User: Which surface of the target does this binder cover?

Expert: The target is a helix-turn-helix domain-containing protein from Kordiimonas sp. The binder, a nanobody, covers a partly hydrophobic patch of helices and loops, edged with charges. All structures and outcomes here are computed, with each change judged from a predicted interface rather than measured.

User: These are the sequences, each numbered sequentially rather than by an antibody scheme.

Target: MDNLKRTIGQRVKLLRSARHLSQEQLAEEIGRGISSISKLERGIMMPGIDTLVLLAGALNCSLDDFVRPLEDTAMKAKGRGERAHLDQEAWAVLANLDNVELKAVISTARAISDLHKSRS

Starting nanobody, our first baseline: QVQLVESGGGLVQVGGSLRLSCVVSGSISGLNVLGWYRQAPGKRREMVADILLVDNANYAGSVKGRFTISRDNAKKTSYLQMNNVKPEDTGVYYCRLTAGRGYWGQGTQVTVSS

Here is the predicted structure of the unmutated complex.
Amino acid sequence: MDNLKRTIGQRVKLLRSARHLSQEQLAEEIGRGISSISKLERGIMMPGIDTLVLLAGALNCSLDDFVRPLEDTAMKAKGRGERAHLDQEAWAVLANLDNVELKAVISTARAISDLHKSRS
Amino acid sequence: QVQLVESGGGLVQVGGSLRLSCVVSGSISGLNVLGWYRQAPGKRREMVADILLVDNANYAGSVKGRFTISRDNAKKTSYLQMNNVKPEDTGVYYCRLTAGRGYWGQGTQVTVSS
Repeated sequence: MDNLKRTIGQRVKLLRSARHLSQEQLAEEIGRGISSISKLERGIMMPGIDTLVLLAGALNCSLDDFVRPLEDTAMKAKGRGERAHLDQEAWAVLANLDNVELKAVISTARAISDLHKSRS
Repeated sequence: QVQLVESGGGLVQVGGSLRLSCVVSGSISGLNVLGWYRQAPGKRREMVADILLVDNANYAGSVKGRFTISRDNAKKTSYLQMNNVKPEDTGVYYCRLTAGRGYWGQGTQVTVSS
């Protein structure tokens, strides 16, 4: 239970930071108190399902992104620890791009993906 | 395509009652939250109430005990019953749906007169 609260809190903080939102801005966006966001991010409080739905909407993610089991992550992430770090780094970089720059990144990523599929 | 249409706004006297409705068109699947926000002139939009399922409602402190949010899933409709209204309840009331992303209605004016 404590590990789940910490995991949810860390993921919320990561997604909020990637969007350059303060805790106050996120609280206002979902209609909740800033204290609730602070406690949630520190792993002190378990958010209700209604709060998770609102967070998923505000952070443009799925409910599953907050509650995907840690054991699945741990079991898969021995080779994927680097992948999780790369994903985190990618979000941080992409959050700073404007729409034109982001489209260029997407175009490059699609080209790489298409090349990979053609080799299989 | 999801659209939200509010109705039921208008003029109401202090201490009176008003019922707002919000009809959701389009497909909604999965867990979702229906809510009401309001904005007074010159102020920021603030949450008034929201509801997950029929029994999981939340309220702003300024409206607790006076307002009741409900939903009718068969009609895809959210209701805000406003009782004992006060001058500070004046503003534009917006329906909101959070279902993977957030959707807003166009708003309905509520004006509380003395």

Is predicted binding diminished in the variant with Leu31Tyr, Asp50His, Gly100Asn and Arg101Leu?

Expert: Yes, greatly. In the baseline, binder Asp50 forms a salt bridge with target Arg32, and binder Leu31 rests on target Val53. Histidine gives up the negative charge, a plausible cost, but the variant has no reliable pose to inspect.

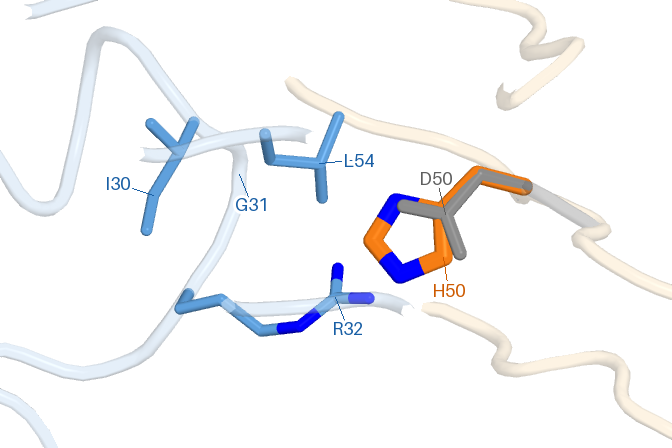
Asp50His on the baseline pose near target Ile30, Arg32 and Leu54, with old side chains gray, new ones orange and target residues blue. Throughout, dashed lines are the polar contacts of just the one model drawn; the discussion ignores those that don't recur across predictions.

User: Should Val33Ile, Leu52Phe and Asn56Tyr be avoided?

Expert: As a set, yes; predicted binding drops sharply, leaving the pose uncertain. Binder Val33 lies against target Asp50, Val53 and Leu54, and binder Leu52 against target Ile49 and Asp50. Three larger side chains may crowd this patch.

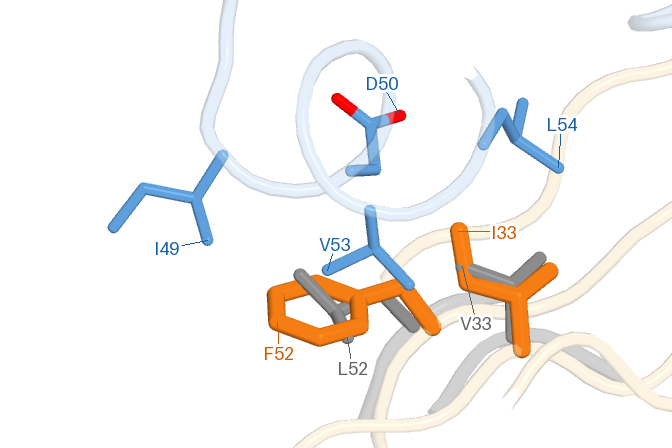
Val33Ile and Leu52Phe near target Ile49, Asp50, Val53 and Leu54.

User: After Val33Tyr, Leu52Phe and Asn58Gln, is the binder expected to attach better?

Expert: No, far less well, with no dependable pose. Tyrosine may be too big for binder Val33's place, while lengthening binder Asn58 could disturb its hydrogen bond to target Asp50.

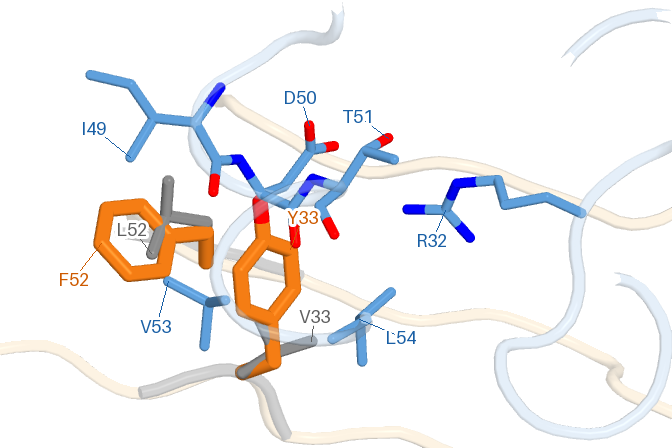
Val33Tyr and Leu52Phe on the baseline pose near target Ile49, Asp50, Val53 and Leu54.

User: Give me a call on Thr98Phe with Ala99Ser: keep, cut, or indifferent?

Expert: Keep; predicted binding improves, making this the baseline. In CDR3, Thr98 touches target Val53 and Leu54, whereas Phe98 spans target Ile30, Leu54 and Gly57. An aromatic ring plausibly covers this greasy surface better, though it arrives together with Ser99, which has no steady contact. Binder Tyr37 and Gly102 also gain hydrogen bonds to the backbone of target Glu29 and Gly57, respectively, while binder Val33 and Leu52 lose some packing.

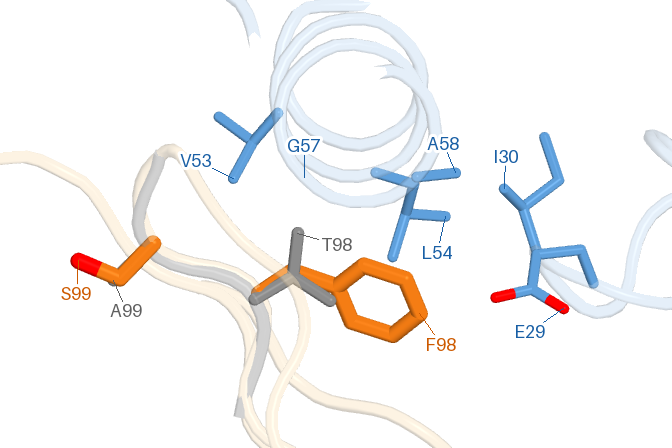
Thr98Phe and Ala99Ser near target Ile30, Leu54 and Gly57, with the old binder laid onto the new pose.

User: With Leu31Trp, Asn32Asp and Arg101His, would you predict a stronger or weaker binder?

Expert: Much weaker, and the model cannot place it confidently. In CDR1, Leu31 leans on target Val53 and Asn32 just brushes it. A bulky ring and a new charge may fit poorly there.

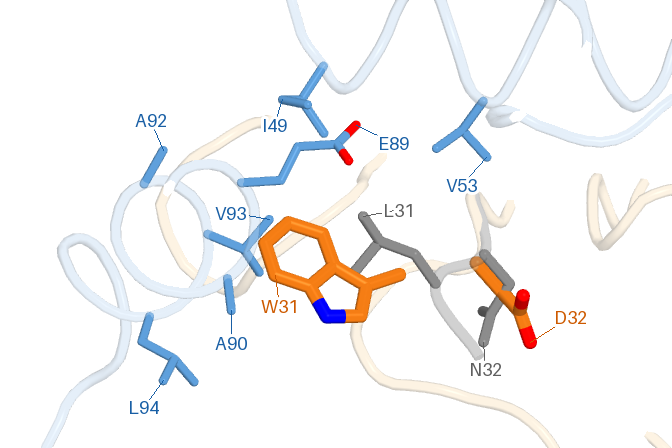
Leu31Trp and Asn32Asp on the baseline pose near target Ile49 and Val53.

User: After Leu52Phe, Gly100Ser and Gly102Ser, how well does it bind?

Expert: Better than before, by prediction, so this becomes the baseline. Binder Phe52 reaches target Ile49 as well as Asp50, restoring a hydrophobic contact. Binder Ser100 and Ser99 gain backbone-to-backbone hydrogen bonds with target Cys61 and Gly57, respectively, and Ser102 keeps its position's bond to Gly57 while adding packing. Some packing by binder Leu31 and Phe98 is lost. Phe52 is evidently acceptable in this setting, despite its earlier showings.

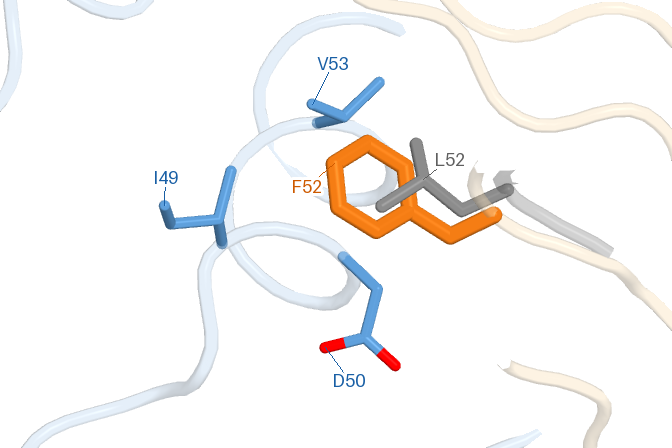
Leu52Phe near target Ile49, Asp50 and Val53.

User: Do Gly30Lys, Val33Thr and Phe98Val diminish predicted binding?

Expert: Yes, severely, and no convincing pose emerges. Binder Val33 and Phe98 both cover target Val53 and Leu54. Making one polar and shrinking the other probably weakens that hydrophobic core.

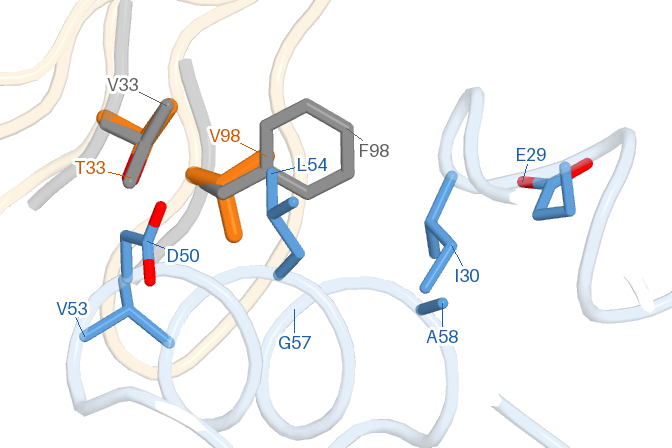
Phe98Val and Val33Thr on the baseline pose near target Val53, Leu54 and Gly57.

User: Should Asp55Gly with Asn56Arg be avoided?

Expert: As a pair, yes; predicted binding falls steeply and the pose is unresolved. Binder Asp55 has no steady contact and Asn56 only grazes target Asp50, so the contacts don't explain it.

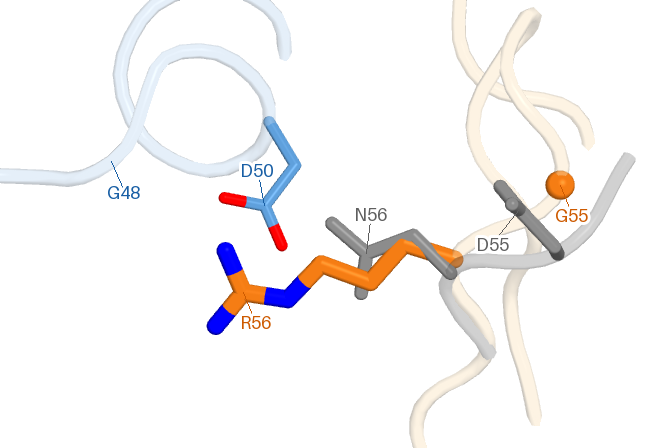
Asn56Arg and Asp55Gly on the baseline pose near target Gly48 and Asp50.

User: Is attachment expected to improve after Phe52Leu, Asn58Ser, Ser100Gly and Arg101Asn?

Expert: No, it is predicted to be far poorer, without a trustworthy pose. This reverses two of the last retained replacements and shortens binder Asn58, which lies against target Arg32. Reduced packing may contribute.

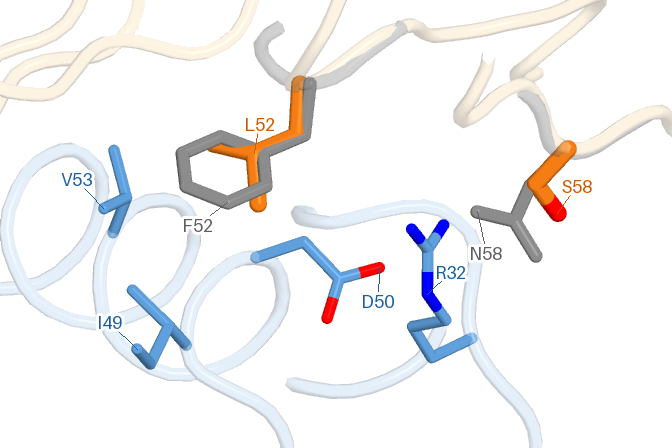
Phe52Leu and Asn58Ser on the baseline pose near target Arg32, Ile49 and Asp50.

User: Keep, cut, or indifferent on Gly30Phe, Phe98Leu, Ser99Leu and Ser102Asp?

Expert: Cut; modelled binding worsens greatly, with no settled pose. Binder Phe98, Ser99 and Ser102 all meet target Gly57. Glycine lets a partner come very close, so added bulk or charge could be awkward.

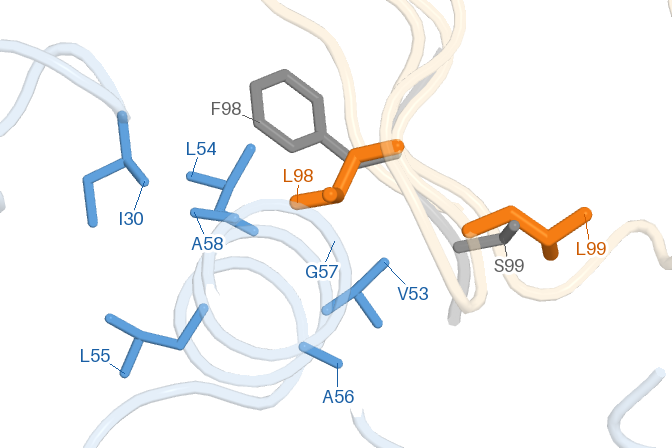
Phe98Leu and Ser99Leu on the baseline pose near target Val53, Leu54 and Gly57.

User: Would Leu53Val, Asn56Arg, Ala57Thr and Ser100Asn make a stronger or weaker binder?

Expert: Stronger, the model predicts, and this is the new baseline. Where binder Asn56 hardly reaches target Asp50, Arg56 packs against it and forms a salt bridge. Binder Asn100 preserves the backbone bond to target Cys61, while binder Val53 and Thr57 make no steady contact. The charge pair is a likely contributor, although the same arginine fares badly alongside Asp55Gly, so context seems to matter.

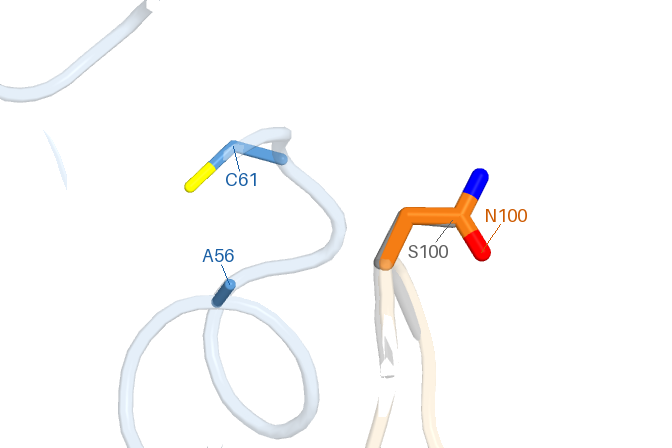
Ser100Asn near target Ala56 and Cys61, with the old binder laid onto the new pose.

User: How well does it bind after Asp50Phe and Asn58Asp?

Expert: Far less well, according to the prediction. Binder Phe50 packs against target Ile30 and Leu54, and binder Asp58 takes over the salt bridge to target Arg32. However, binder Arg56 now sits near that like-charged arginine and loses its packing on target Asp50. Binder Met47 and Phe52 lose contacts too. Moving the acid seems to unsettle its neighbors.

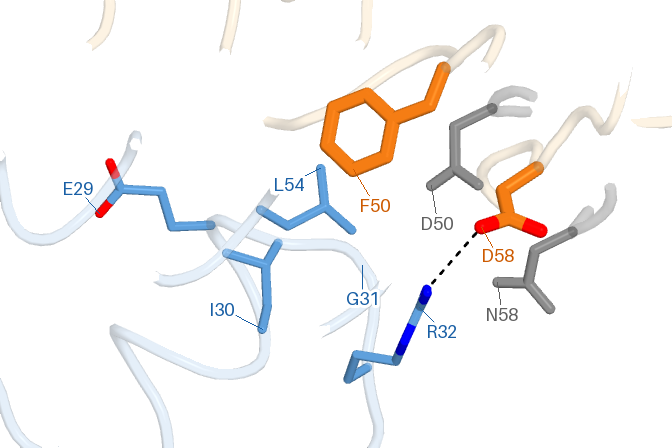
Asp50Phe and Asn58Asp near target Ile30, Arg32 and Leu54.

User: Is predicted binding diminished by Asn32Asp with Asn100Val?

Expert: Yes, heavily, with the pose in doubt. Branched valine might distort the backbone bond from binder position 100 to target Cys61. Binder Asp32, beside target Val53, is also suspect, appearing in a second poor variant.

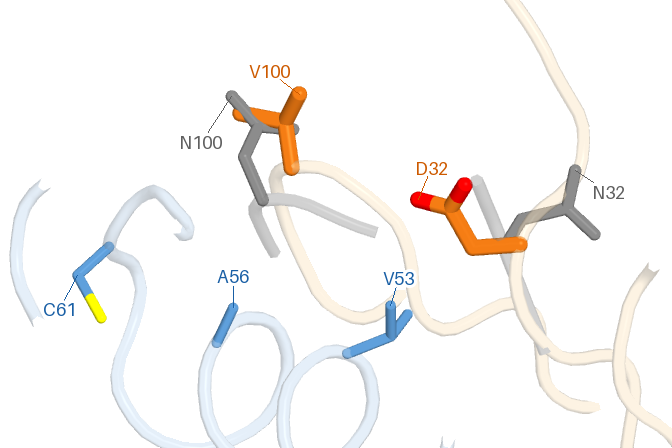
Asn100Val and Asn32Asp on the baseline pose near target Val53, Ala56 and Cys61.

User: Should Phe52Met, Phe98Met and Ser102Tyr be avoided?

Expert: Together, yes; computed binding drops a long way. Both methionines retain the rings' partners, and binder Tyr102 adds packing and a hydrogen bond to target Leu54's backbone. But binder Tyr37 loses its hydrogen bond to target Glu29, binder Arg96 its salt bridge to that glutamate, and binder Ser99 its bond to target Gly57. The new contacts apparently cannot compensate.

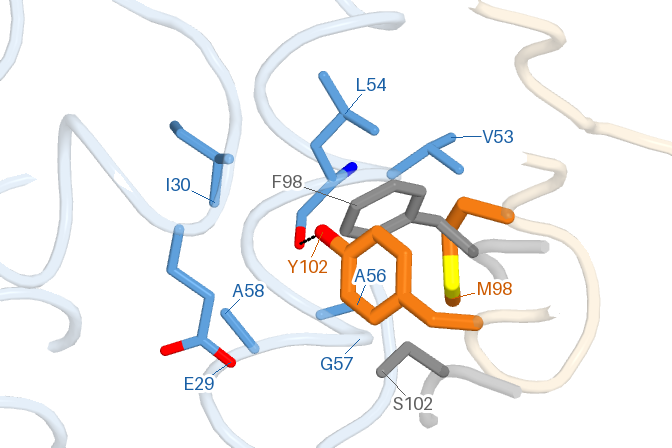
Phe98Met and Ser102Tyr near target Glu29, Leu54 and Gly57.

User: After Asn32Tyr and Asn58Tyr, is it expected to attach better?

Expert: No, much less well, and its placement is uncertain. Binder Asn58 sits against target Arg32, where a ring might disrupt the neighboring salt bridge. Binder Tyr32 could also crowd target Val53.

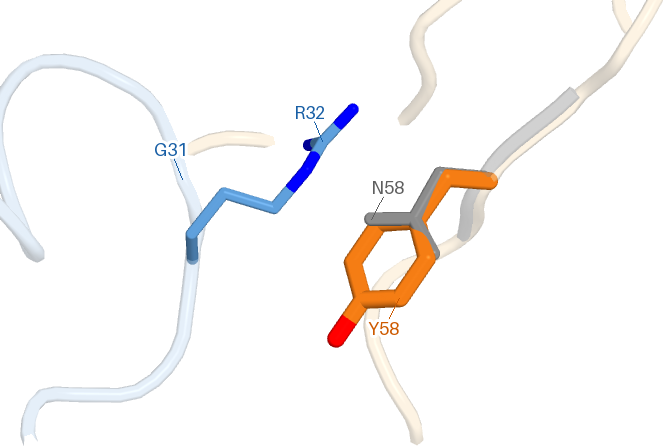
Asn58Tyr on the baseline pose near target Gly31 and Arg32.

User: What is your call on Arg56Glu with Phe98Leu?

Expert: Cut; predicted binding is far worse, with no credible pose. Binder Glu56 would face target Asp50 with a like charge, and binder Leu98 offers less surface to target Val53, Leu54 and Gly57. Either could be responsible.

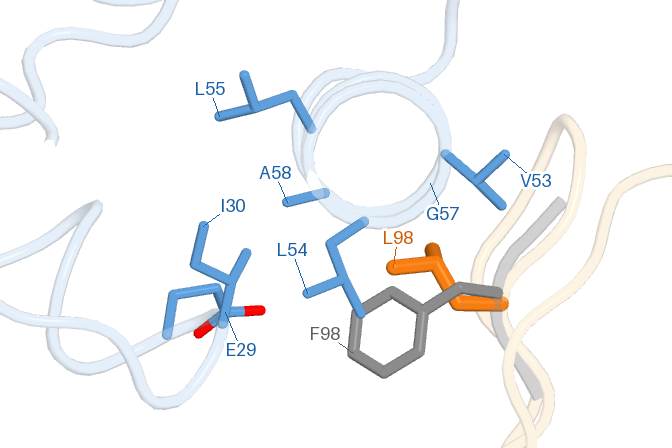
Phe98Leu on the baseline pose near target Val53, Leu54 and Gly57.

User: Which design is best overall?

Expert: The one carrying Leu52Phe, Leu53Val, Asn56Arg, Ala57Thr, Thr98Phe, Ala99Ser, Gly100Asn and Gly102Ser. Its modelled interface is confident, and its predicted binding far exceeds the start's.

Its sequence: QVQLVESGGGLVQVGGSLRLSCVVSGSISGLNVLGWYRQAPGKRREMVADIFVVDRTNYAGSVKGRFTISRDNAKKTSYLQMNNVKPEDTGVYYCRLFSNRSYWGQGTQVTVSS

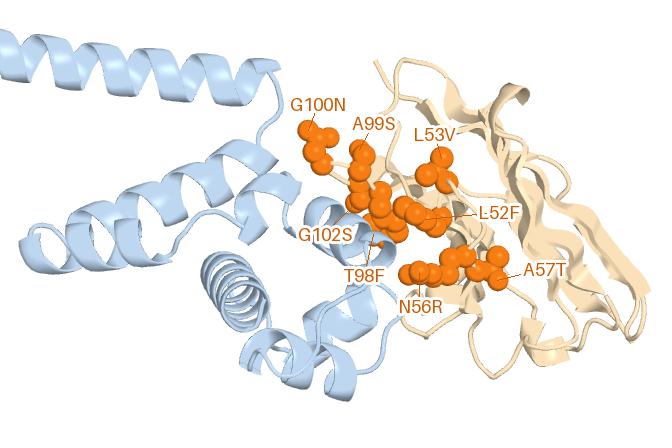
The final complex, with the target pale blue, the binder pale orange and side chains that differ from the start as orange spheres.

User: So what does this target want from a binder?

Expert: The predictions favor a hydrophobic center, with binder Val33 and Phe98 over target Val53 and Leu54, and binder Phe52 on target Ile49. Complementary charges surround it: binder Arg44, Arg96, Asp50 and Arg56 pair with target Glu28, Glu29, Arg32 and Asp50, respectively. Binder Tyr37 bonds to target Glu29's backbone, and small polar residues at binder positions 99, 100 and 102 suit backbone bonding to target Gly57 and Cys61.

They disfavor removing the acid at binder position 50, putting one at 32 or 56, replacing Val33 or Asn58, shrinking Phe98, and adding bulk at 99 or 102. Every variant combines replacements, so these preferences remain inferences.